# Mutating an antibody against an aphid MADF domain

The target is a MADF domain-containing protein from Aphidinae: MASKLVFSPSEDEILIQEVQANSILYDLADANYKNIIMKDSIWTEISLKIGKSVDDTKKRWKNIRDSYSKNKRKPGTGSAATKKKWNFAPHLGFLDRVEYE

Starting antibody Fv, with heavy chain (HC) and light chain (LC) each numbered sequentially: VH: EVQLVESGGGLVQPGGSLRLSCAASGFTISDYWMHWVRQATGKGLEWVSGISIIGSTYYPDSVKGRFTISRENAKNSLYLQMNSLRAGDTAVYYCARFRVSSSGSIVGTDVWGQGTTVTVSS VL: DIQMTQSPSTLSASVGDRVTITCRASQSVSDFLAWYQQKPGKAPKLLIYKASSLQSGVPSRFSGSGSGTEFTLTISSLQPDDFATYYCKQDGLYQTFGQGTKVEIK

Structure prediction before any mutation:
């Protein structure tokens, strides 16, 4: 009944690497962050590399990012401990430098 | 109304170079992925190059390093520079538009030119 | 490199026949699969995209199905205008065509 995203570990790895390579997708300071046409073109290229729809690719990224954010919610313990809780944490450190208040 | 017109085909010796052009009308080429597809006489279709909306370029191994796709947005034109040509490059070359809908669905290659013929022969 | 294999290579049929052409991918291409019709001396024409979606202006006797590695183009009742060569193409980043299926008059 519920929609399921089926991404293999290699598909997730490609997705993370491609998002990291394209700061426009996550970095509010990127000069083109609000350029919807450019972002959609990049999402299309990523989706074609993985062999998934653009919608599923975006949804999977949201799931990965949200899971990373959950691992960082632990109170006052230190950033290194928060980053190492699950399989993708070593690959997602680039997000720490842009998630800034 | 939407149209692609190829030009620049001809006879060339092995090892030579040739530049194909494709003029688009009725749409803006920078809003789409654009492709080159070739077909040797009596043979099937072969995709040989693509350029994305943001300018990323893609090639199969058979032409990588020898062919270069480019576009000139001011002239609404697509190009294929072909170097180090071989007899196996003899074909009709089609310019084609690869469409992705606004919702992100892949539509495929929905507009084709009529082709220009390249013959590589001594 | 994703290989696309069509069968049959040649098909003889009569007007009114139901025609089925299959296309097999060497690895999953999801639903990134299109079908094209080509007549001698002409450019290809898009028939089906995203495995099963009918392109605007294409008669409803054409239909597509499948996902992953196996795909089918069906012509429910062959018409004189349908004698042509048909190609599948996977629409990934590095695109590949099947070898083609020629539909000939019986």
């Amino acid at each position: 009944m519920a929609s399921k995203l089926v991404f293999s570990p290699s598909e997730d790895e490609i997705l993370i690497q491609e998002v990291q390579a394209n700061s426009i997708l996550y970095d509010l300071a990127d000069a083109n962050y609000k350029n919807i046409i450019m972002k959609d073109s990049i999402w299309t290229e990523i989706s074609l590399k993985i062999g998934k729809s653009v919608d599923d690719t975006k949804k999977r990224w949201k799931n990965i990012r949200d899971s990373y954010s959950k691992n960082k919610r632990k109170p006052g313990t230190g950033s290194a401990a928060t980053k190492k809780k699950w399989n993708f944490a070593p690959h997602l450190g680039f997000l720490d430098r842009v998630e800034y208040e | 109304e939407v149209q692609l017109v190829e030009s620049g085909g001809g006879l060339v010796q092995p090892g030579g170079s040739l530049r194909l052009s494709c003029a688009a009308s009725g749409f803006t080429i920078s809003d789409y992925w654009m492709h080159w597809v070739r077909q040797a006489t009596g043979k099937g279709l072969e995709w040989v190059s693509g350029i994305s909306i943001i300018g990323s370029t893609y090639y199969p191994d058979s032409v990588k390093g020898r062919f270069t796709i480019s576009r000139e947005n001011a002239k609404n034109s697509l190009y294929l520079q072909m170097n180090s040509l071989r007899a196996g490059d003899t074909a009709v070359y089609y310019c084609a538009r690869f469409r992705v809908s606004s919702s992100g669905s892949i539509v495929g290659t929905d507009v084709w030119g009529q082709g220009t013929t390249v013959t590589v022969s001594s | 490199d994703i290989q696309m294999t069509q069968s049959p290579s040649t098909l003889s049929a009569s007007v009114g026949d139901r025609v089925t052409i299959t296309c097999r991918a060497s690895q999953s291409v999801s639903d990134f699969l299109a079908w094209y019709q080509q007549k001698p001396g002409k450019a290809p024409k898009l028939l089906i995209y995203k495995a099963s979606s009918l392109q605007s202006g294409v008669p409803s006797r054409f239909s597509g199905s499948g996902s992953g590695t196996e795909f089918t183009l069906t012509i429910s009742s062959l018409q004189p205008d349908d004698f042509a060569t048909y190609y599948c193409k996977q629409d990934g980043l590095y695109q590949t065509f099947g070898q083609g299926t020629k539909v000939e008059i019986k």

All structures and outcomes here are computed predictions, untested by experiment.

## The heavy and light chain loops

Are HC p.Ser52Ile and p.Tyr58Ile worth making together?

Prediction: Probably not; binding is expected to fall. Both original hydroxyl groups hydrogen-bond to target Glu45, which isoleucine side chains cannot do. The mutant has no reliable placement on the target, plausibly because that carboxylate loses two partners.

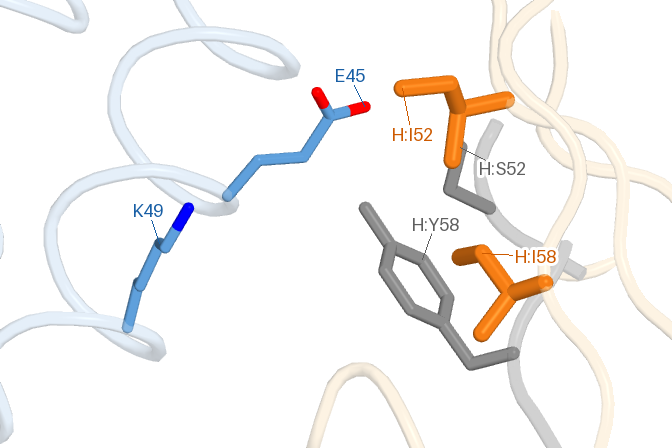
HC p.Ser52Ile and p.Tyr58Ile, with old side chains gray, new ones orange, and target Glu45 and Lys49 blue. Each close-up shows one of several predicted models, with close polar atoms joined by dashes; the discussion ignores those that don't recur across predictions.

Would LC p.Phe32Ile with p.Leu93Val bind better or worse than the baseline?

Prediction: Neither; modelled binding is about the same. LC Ile32 keeps the ring's contacts with target Gly51 and Lys52 but loses Leu48, while LC Val93 still meets target Leu48 and Lys49. The starting design remains the baseline.

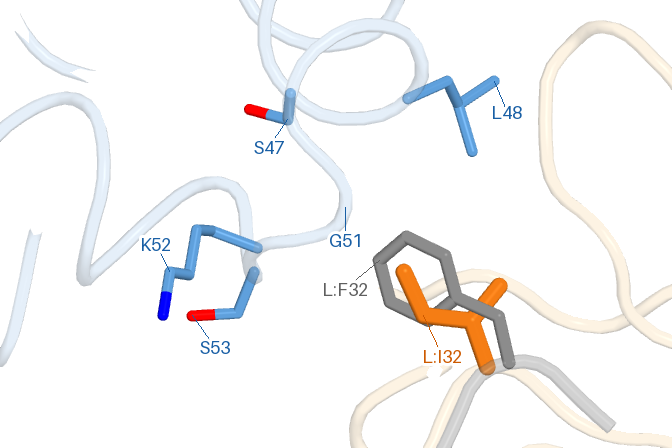
LC p.Phe32Ile beside target Leu48, Gly51 and Lys52.

Does the antibody attach better with HC p.Ser56Gly, p.Tyr58Lys and p.Gly104Phe plus LC p.Phe32Lys?

Prediction: No, it is expected to attach less well, and its position becomes uncertain. The mutant gives up two hydroxyls bonded to target Glu45 and the ring against Leu48, while adding bulk near Val54. Any of these could contribute.

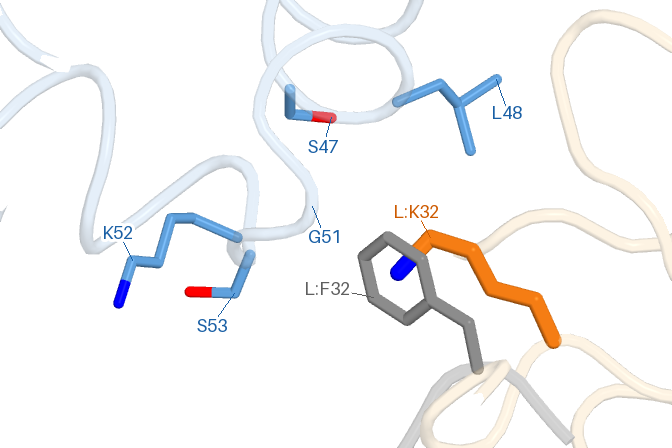
LC p.Phe32Lys beside target Leu48, Gly51 and Lys52.

Is the antibody improved by LC p.Asp91Asn?

Prediction: It appears not; computed binding hardly changes. Acid and amide both only graze target Leu48, suggesting that this charge matters little.

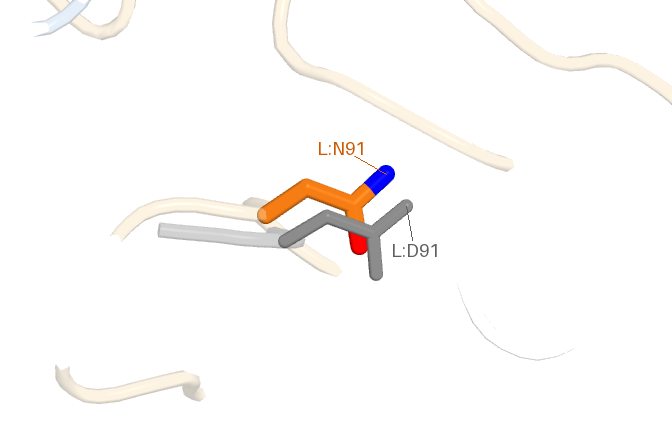
LC p.Asp91Asn, with no target residue close enough to draw.

Is it worth combining HC p.Gly104Ser with LC p.Phe32Leu, p.Leu33Phe and p.Ser53Asn?

Prediction: Not for binding; no change is expected. HC Ser104 hydrogen-bonds to target Asp40 and rests against Val54, and HC Trp33 gains contact with target Thr44. However, LC Leu32 holds only target Gly51, so gains and losses may cancel. LC positions 33 and 53 make no lasting contact.

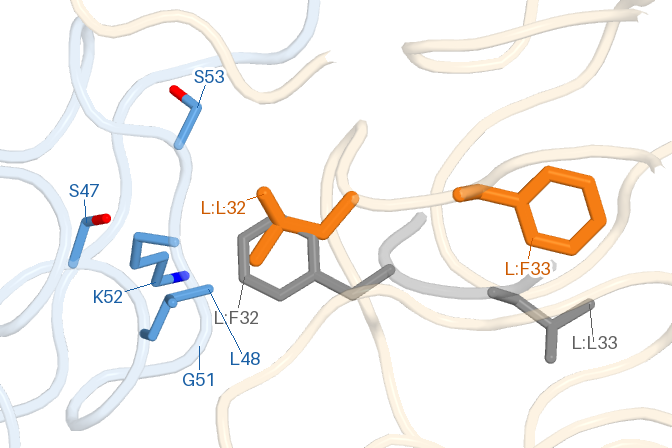
LC p.Phe32Leu and p.Leu33Phe, with target Leu48, Gly51 and Lys52.

Would HC p.Trp33Ile with p.Ser52Asp bind better or worse than the baseline?

Prediction: Worse, with no dependable model of the complex. HC Trp33 normally lies against target Glu45 and Leu48, and isoleucine offers less surface. Aspartate also puts a negative charge where serine bonded to Glu45, possibly repelling it.

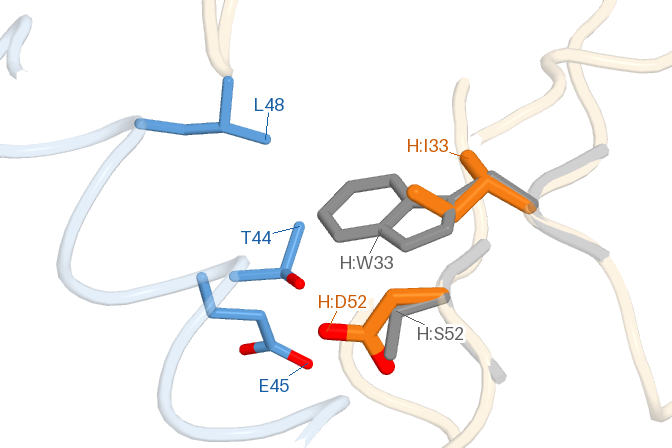
HC p.Trp33Ile and p.Ser52Asp, overlaid on the baseline pose near target Glu45 and Leu48.

Does the antibody attach better after HC p.Val100Gln and LC p.Phe32Val, p.Gly92Asp and p.Leu93Tyr?

Prediction: No, modelled attachment weakens. The baseline sets HC Val100 against target Thr44, and LC Phe32 and Leu93 against target Leu48. Changing size and polarity may disrupt this largely nonpolar packing, but the mutant cannot be placed well enough to tell.

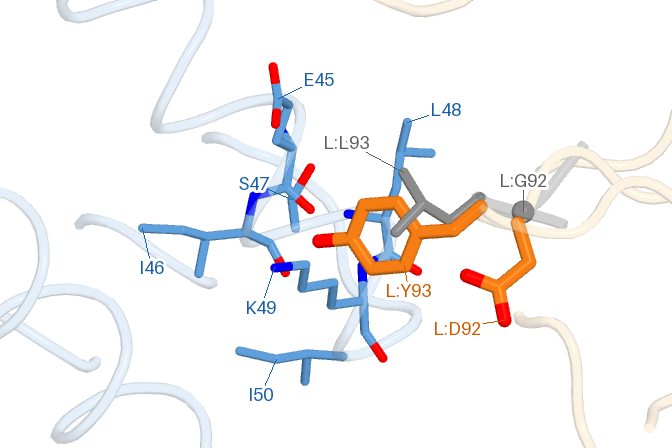
LC p.Leu93Tyr and p.Gly92Asp, overlaid on the baseline pose near target Leu48 and Lys49.

## HC CDR3 and LC CDR1

Is the antibody improved by HC p.Gly104Leu with LC p.Phe32Ala?

Prediction: It appears not; computed binding worsens, and no clear binding arrangement emerges. Alanine removes the ring contacting target Leu48, Gly51 and Lys52, while leucine may crowd the space near Val54.

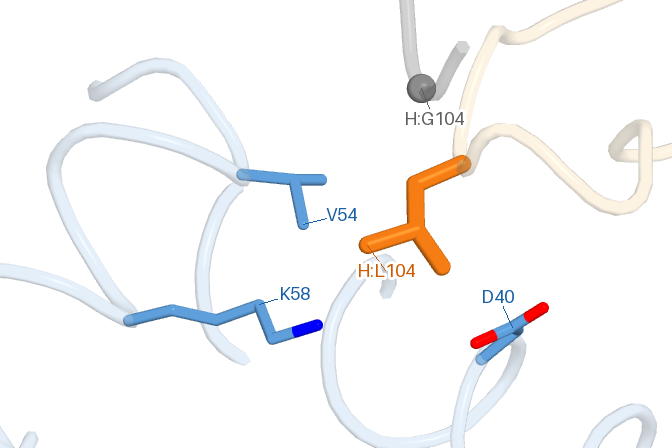
HC p.Gly104Leu near target Asp40, Val54 and Lys58.

Are HC p.Gly104Tyr and p.Ser105Thr worth trying?

Prediction: Probably not; binding is expected to drop, and the pose is uncertain. In the baseline, HC Gly104 only brushes target Val54, and HC Ser105 has no steady partner. Phenylalanine, leucine and tyrosine at 104 all accompany losses while serine is tolerated, suggesting limited room, although none is tested alone.

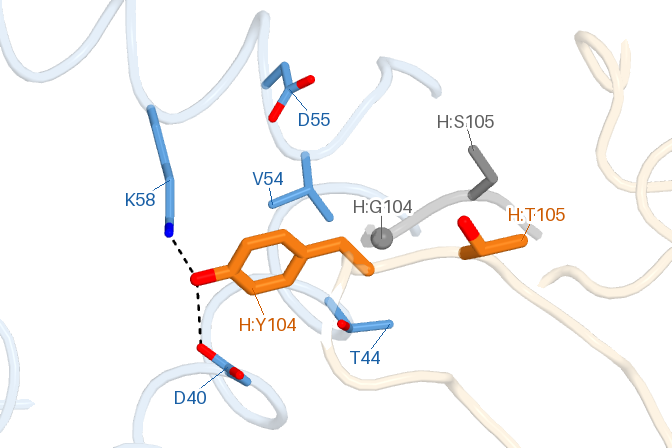
HC p.Gly104Tyr and p.Ser105Thr near target Asp40, Thr44 and Val54.

Would HC p.Ile106Pro bind better or worse than the baseline?

Prediction: Better binding is expected, and this mutant becomes the baseline. Both residues sit against target Leu48, so the contacts do not explain the gain. Proline restricts the backbone and may hold the loop in a suitable shape while keeping the contact nonpolar.

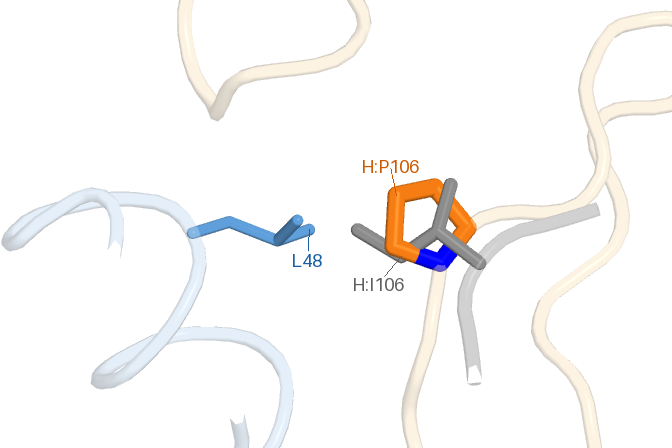
HC p.Ile106Pro beside target Leu48.

Does the antibody attach better after LC p.Ser30Asn?

Prediction: No, modelled attachment is about as before. Serine's faint contact with target Gly51 becomes a hydrogen bond to its backbone, and HC Tyr58 gains packing against target Glu45. The new bond may merely replace one to water. The mutation is not kept.

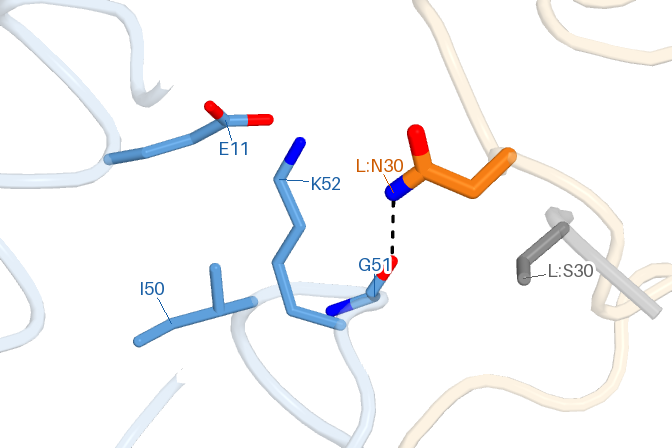
LC p.Ser30Asn near target Glu11, Ile50 and Gly51.

## Around target Glu45 and Leu48

Is it worth pairing HC p.Ile54Val with p.Ser56Leu?

Prediction: Probably not; weaker binding is expected. HC position 54 shifts from target Ile42 and Glu45 to Ile37, Met38 and Ser41. Glu45 loses hydrogen bonds from HC positions 52 and 56 and its contact with HC Trp33. New packing from HC Tyr58 and LC Leu93 seems a poor substitute for polar partners.

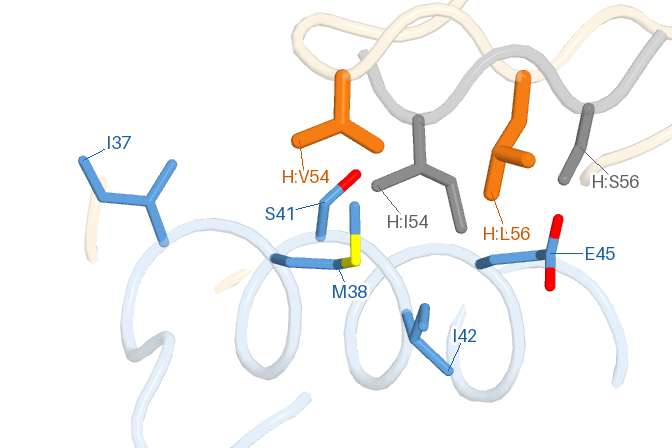
HC p.Ile54Val and p.Ser56Leu near target Met38, Ser41, Ile42 and Glu45.

Would HC p.Pro106Arg bind better or worse than the baseline?

Prediction: Worse, and the modelled complex becomes unreliable. A long, flexible, charged side chain probably suits target Leu48 less well than either proline or isoleucine.

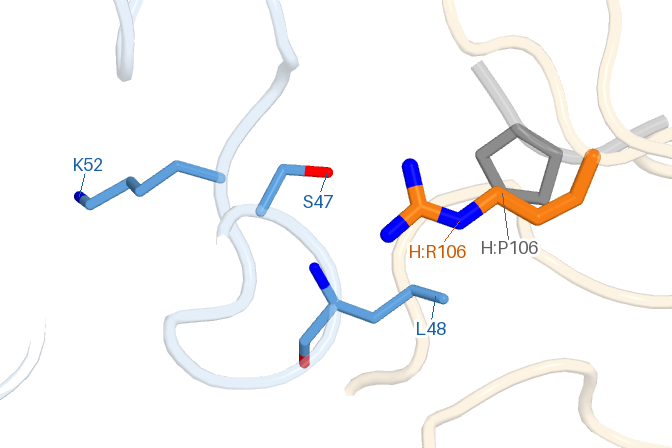
HC p.Pro106Arg near target Ser47, Leu48 and Lys52.

Does the antibody attach better with LC p.Asp91Phe and p.Gly92Ala?

Prediction: No, it is expected to attach far less well, with no convincing fit. Both original residues only skim target Leu48, which does not explain so large a loss. The ring may crowd neighboring loops, or the backbone may need glycine.

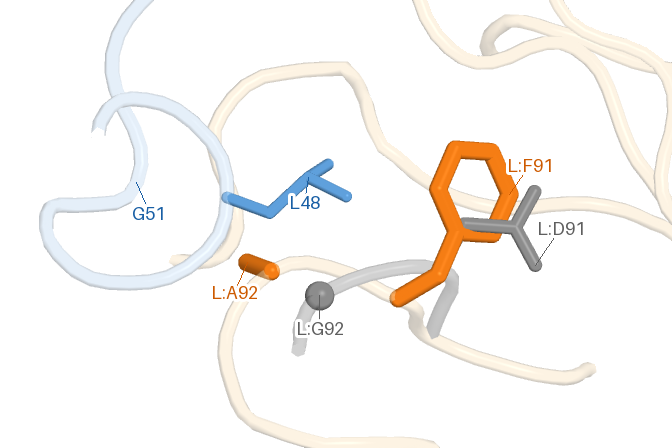
LC p.Gly92Ala and p.Asp91Phe, overlaid on the baseline pose near target Leu48 and Gly51.

Is the antibody improved by HC p.Asp31Ser and p.Ser56Lys?

Prediction: It appears so; computed binding strengthens, and both mutations join the baseline. HC Lys56 lies along target Glu45 and replaces serine's hydrogen bond with a salt bridge. HC Tyr58 gains packing there as HC Ile54 loses it. Charge pairing is a plausible cause, since HC position 31 has no steady contact, but the two mutations are not tested separately.

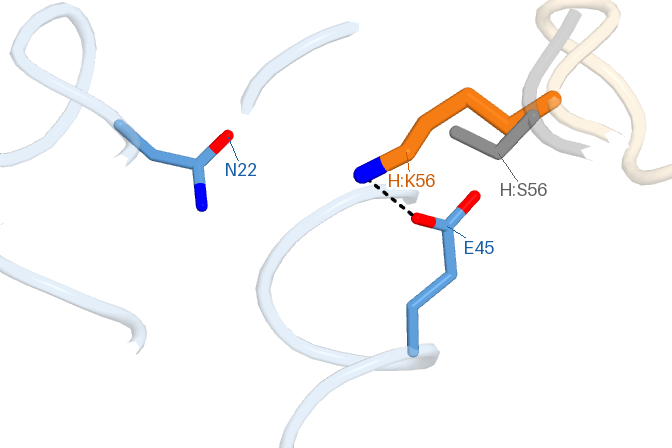
HC p.Ser56Lys near target Asn22 and Glu45.

## The CDR1 loops and their neighbors

Are HC p.Trp33Met, p.Ile53Val and p.Gly104Thr worth combining with LC p.Ser30Asn?

Prediction: Probably, yes. A gain in binding is expected, and all four enter the baseline. HC Met33 keeps target Leu48 but releases Thr44 and Glu45, while HC Phe98 and Val100 now also reach Leu48. LC Asn30 hydrogen-bonds to target Glu11 and the backbones of Ile50 and Gly51, and HC Ser102 gains a backbone hydrogen bond with target Asp55. HC Val53 and Thr104 touch the target only lightly. Because LC p.Ser30Asn alone makes little difference on an earlier baseline, the benefit may come from the other mutations or their combination.

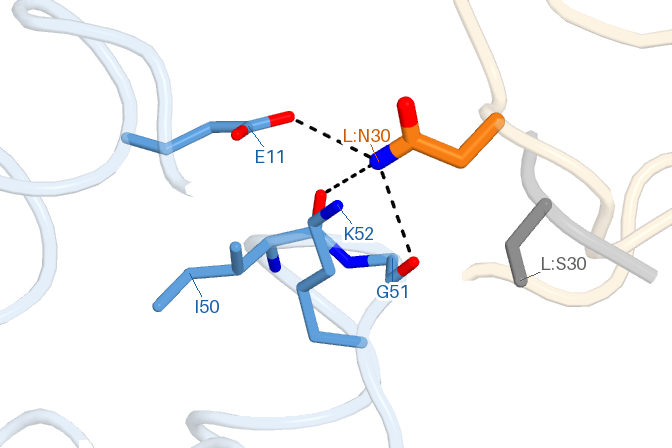
LC p.Ser30Asn with target Glu11, Ile50, Gly51 and Lys52.

Would HC p.Ser102Leu with LC p.Asn30Ser, p.Phe32Leu and p.Gln55Glu bind better or worse than the baseline?

Prediction: Far worse, with no trustworthy modelled pose. The mutant removes the amide bonded to target Glu11, Ile50 and Gly51 and the ring against Leu48. It may also disturb backbone pairing between HC position 102 and target Val54 and Asp55. LC Gln55 has no steady contact to lose. LC Leu32 is tolerated in another combination, and no single cause can be identified.

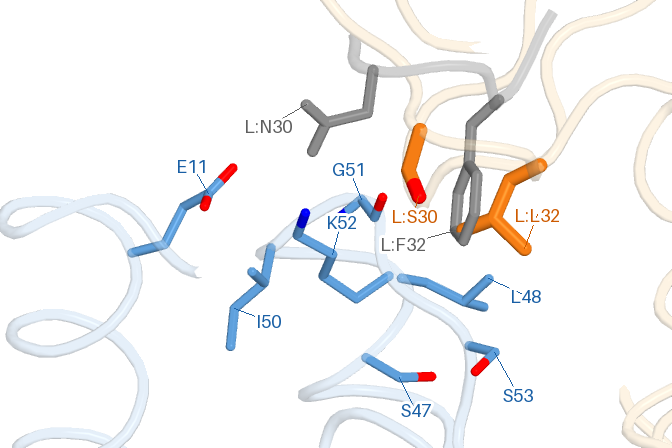
LC p.Phe32Leu and p.Asn30Ser near target Glu11, Leu48 and Gly51.

## The whole interface

The best design carries HC p.Asp31Ser, p.Trp33Met, p.Ile53Val, p.Ser56Lys, p.Gly104Thr and p.Ile106Pro, plus LC p.Ser30Asn. It is predicted to bind far better than the starting antibody, with moderate confidence in its interface.

Its sequence: VH: EVQLVESGGGLVQPGGSLRLSCAASGFTISSYMMHWVRQATGKGLEWVSGISVIGKTYYPDSVKGRFTISRENAKNSLYLQMNSLRAGDTAVYYCARFRVSSSTSPVGTDVWGQGTTVTVSS VL: DIQMTQSPSTLSASVGDRVTITCRASQSVNDFLAWYQQKPGKAPKLLIYKASSLQSGVPSRFSGSGSGTEFTLTISSLQPDDFATYYCKQDGLYQTFGQGTKVEIK

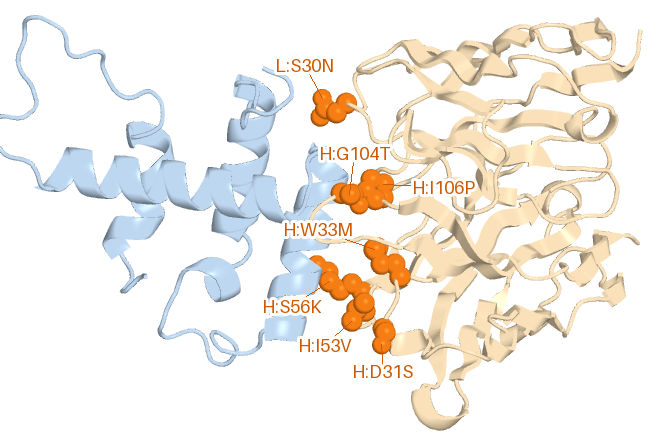
The final complex, with the target pale blue, the antibody pale orange and mutated side chains as orange spheres.

The predictions favor nonpolar side chains around target Leu48, supplied by HC Met33, Phe98 and Val100 and LC Phe32 and Leu93. They also favor proline at HC 106, the only gain traced to a single mutation. Target Glu45 appears to prefer hydrogen-bond donors and a well-placed positive charge, as in HC Tyr58 and Lys56. Around this center, HC Ile54 covers target Ile37 and Met38, while LC Asn30, HC Ser105 and the HC Ser102 backbone add hydrogen bonds.

The predictions argue against arginine at HC 106. Less directly, since these mutations come in combinations, they discourage large side chains at HC 104, added bulk at LC 91 and 92, and nonpolar or acidic replacements for the polar partners of target Glu45.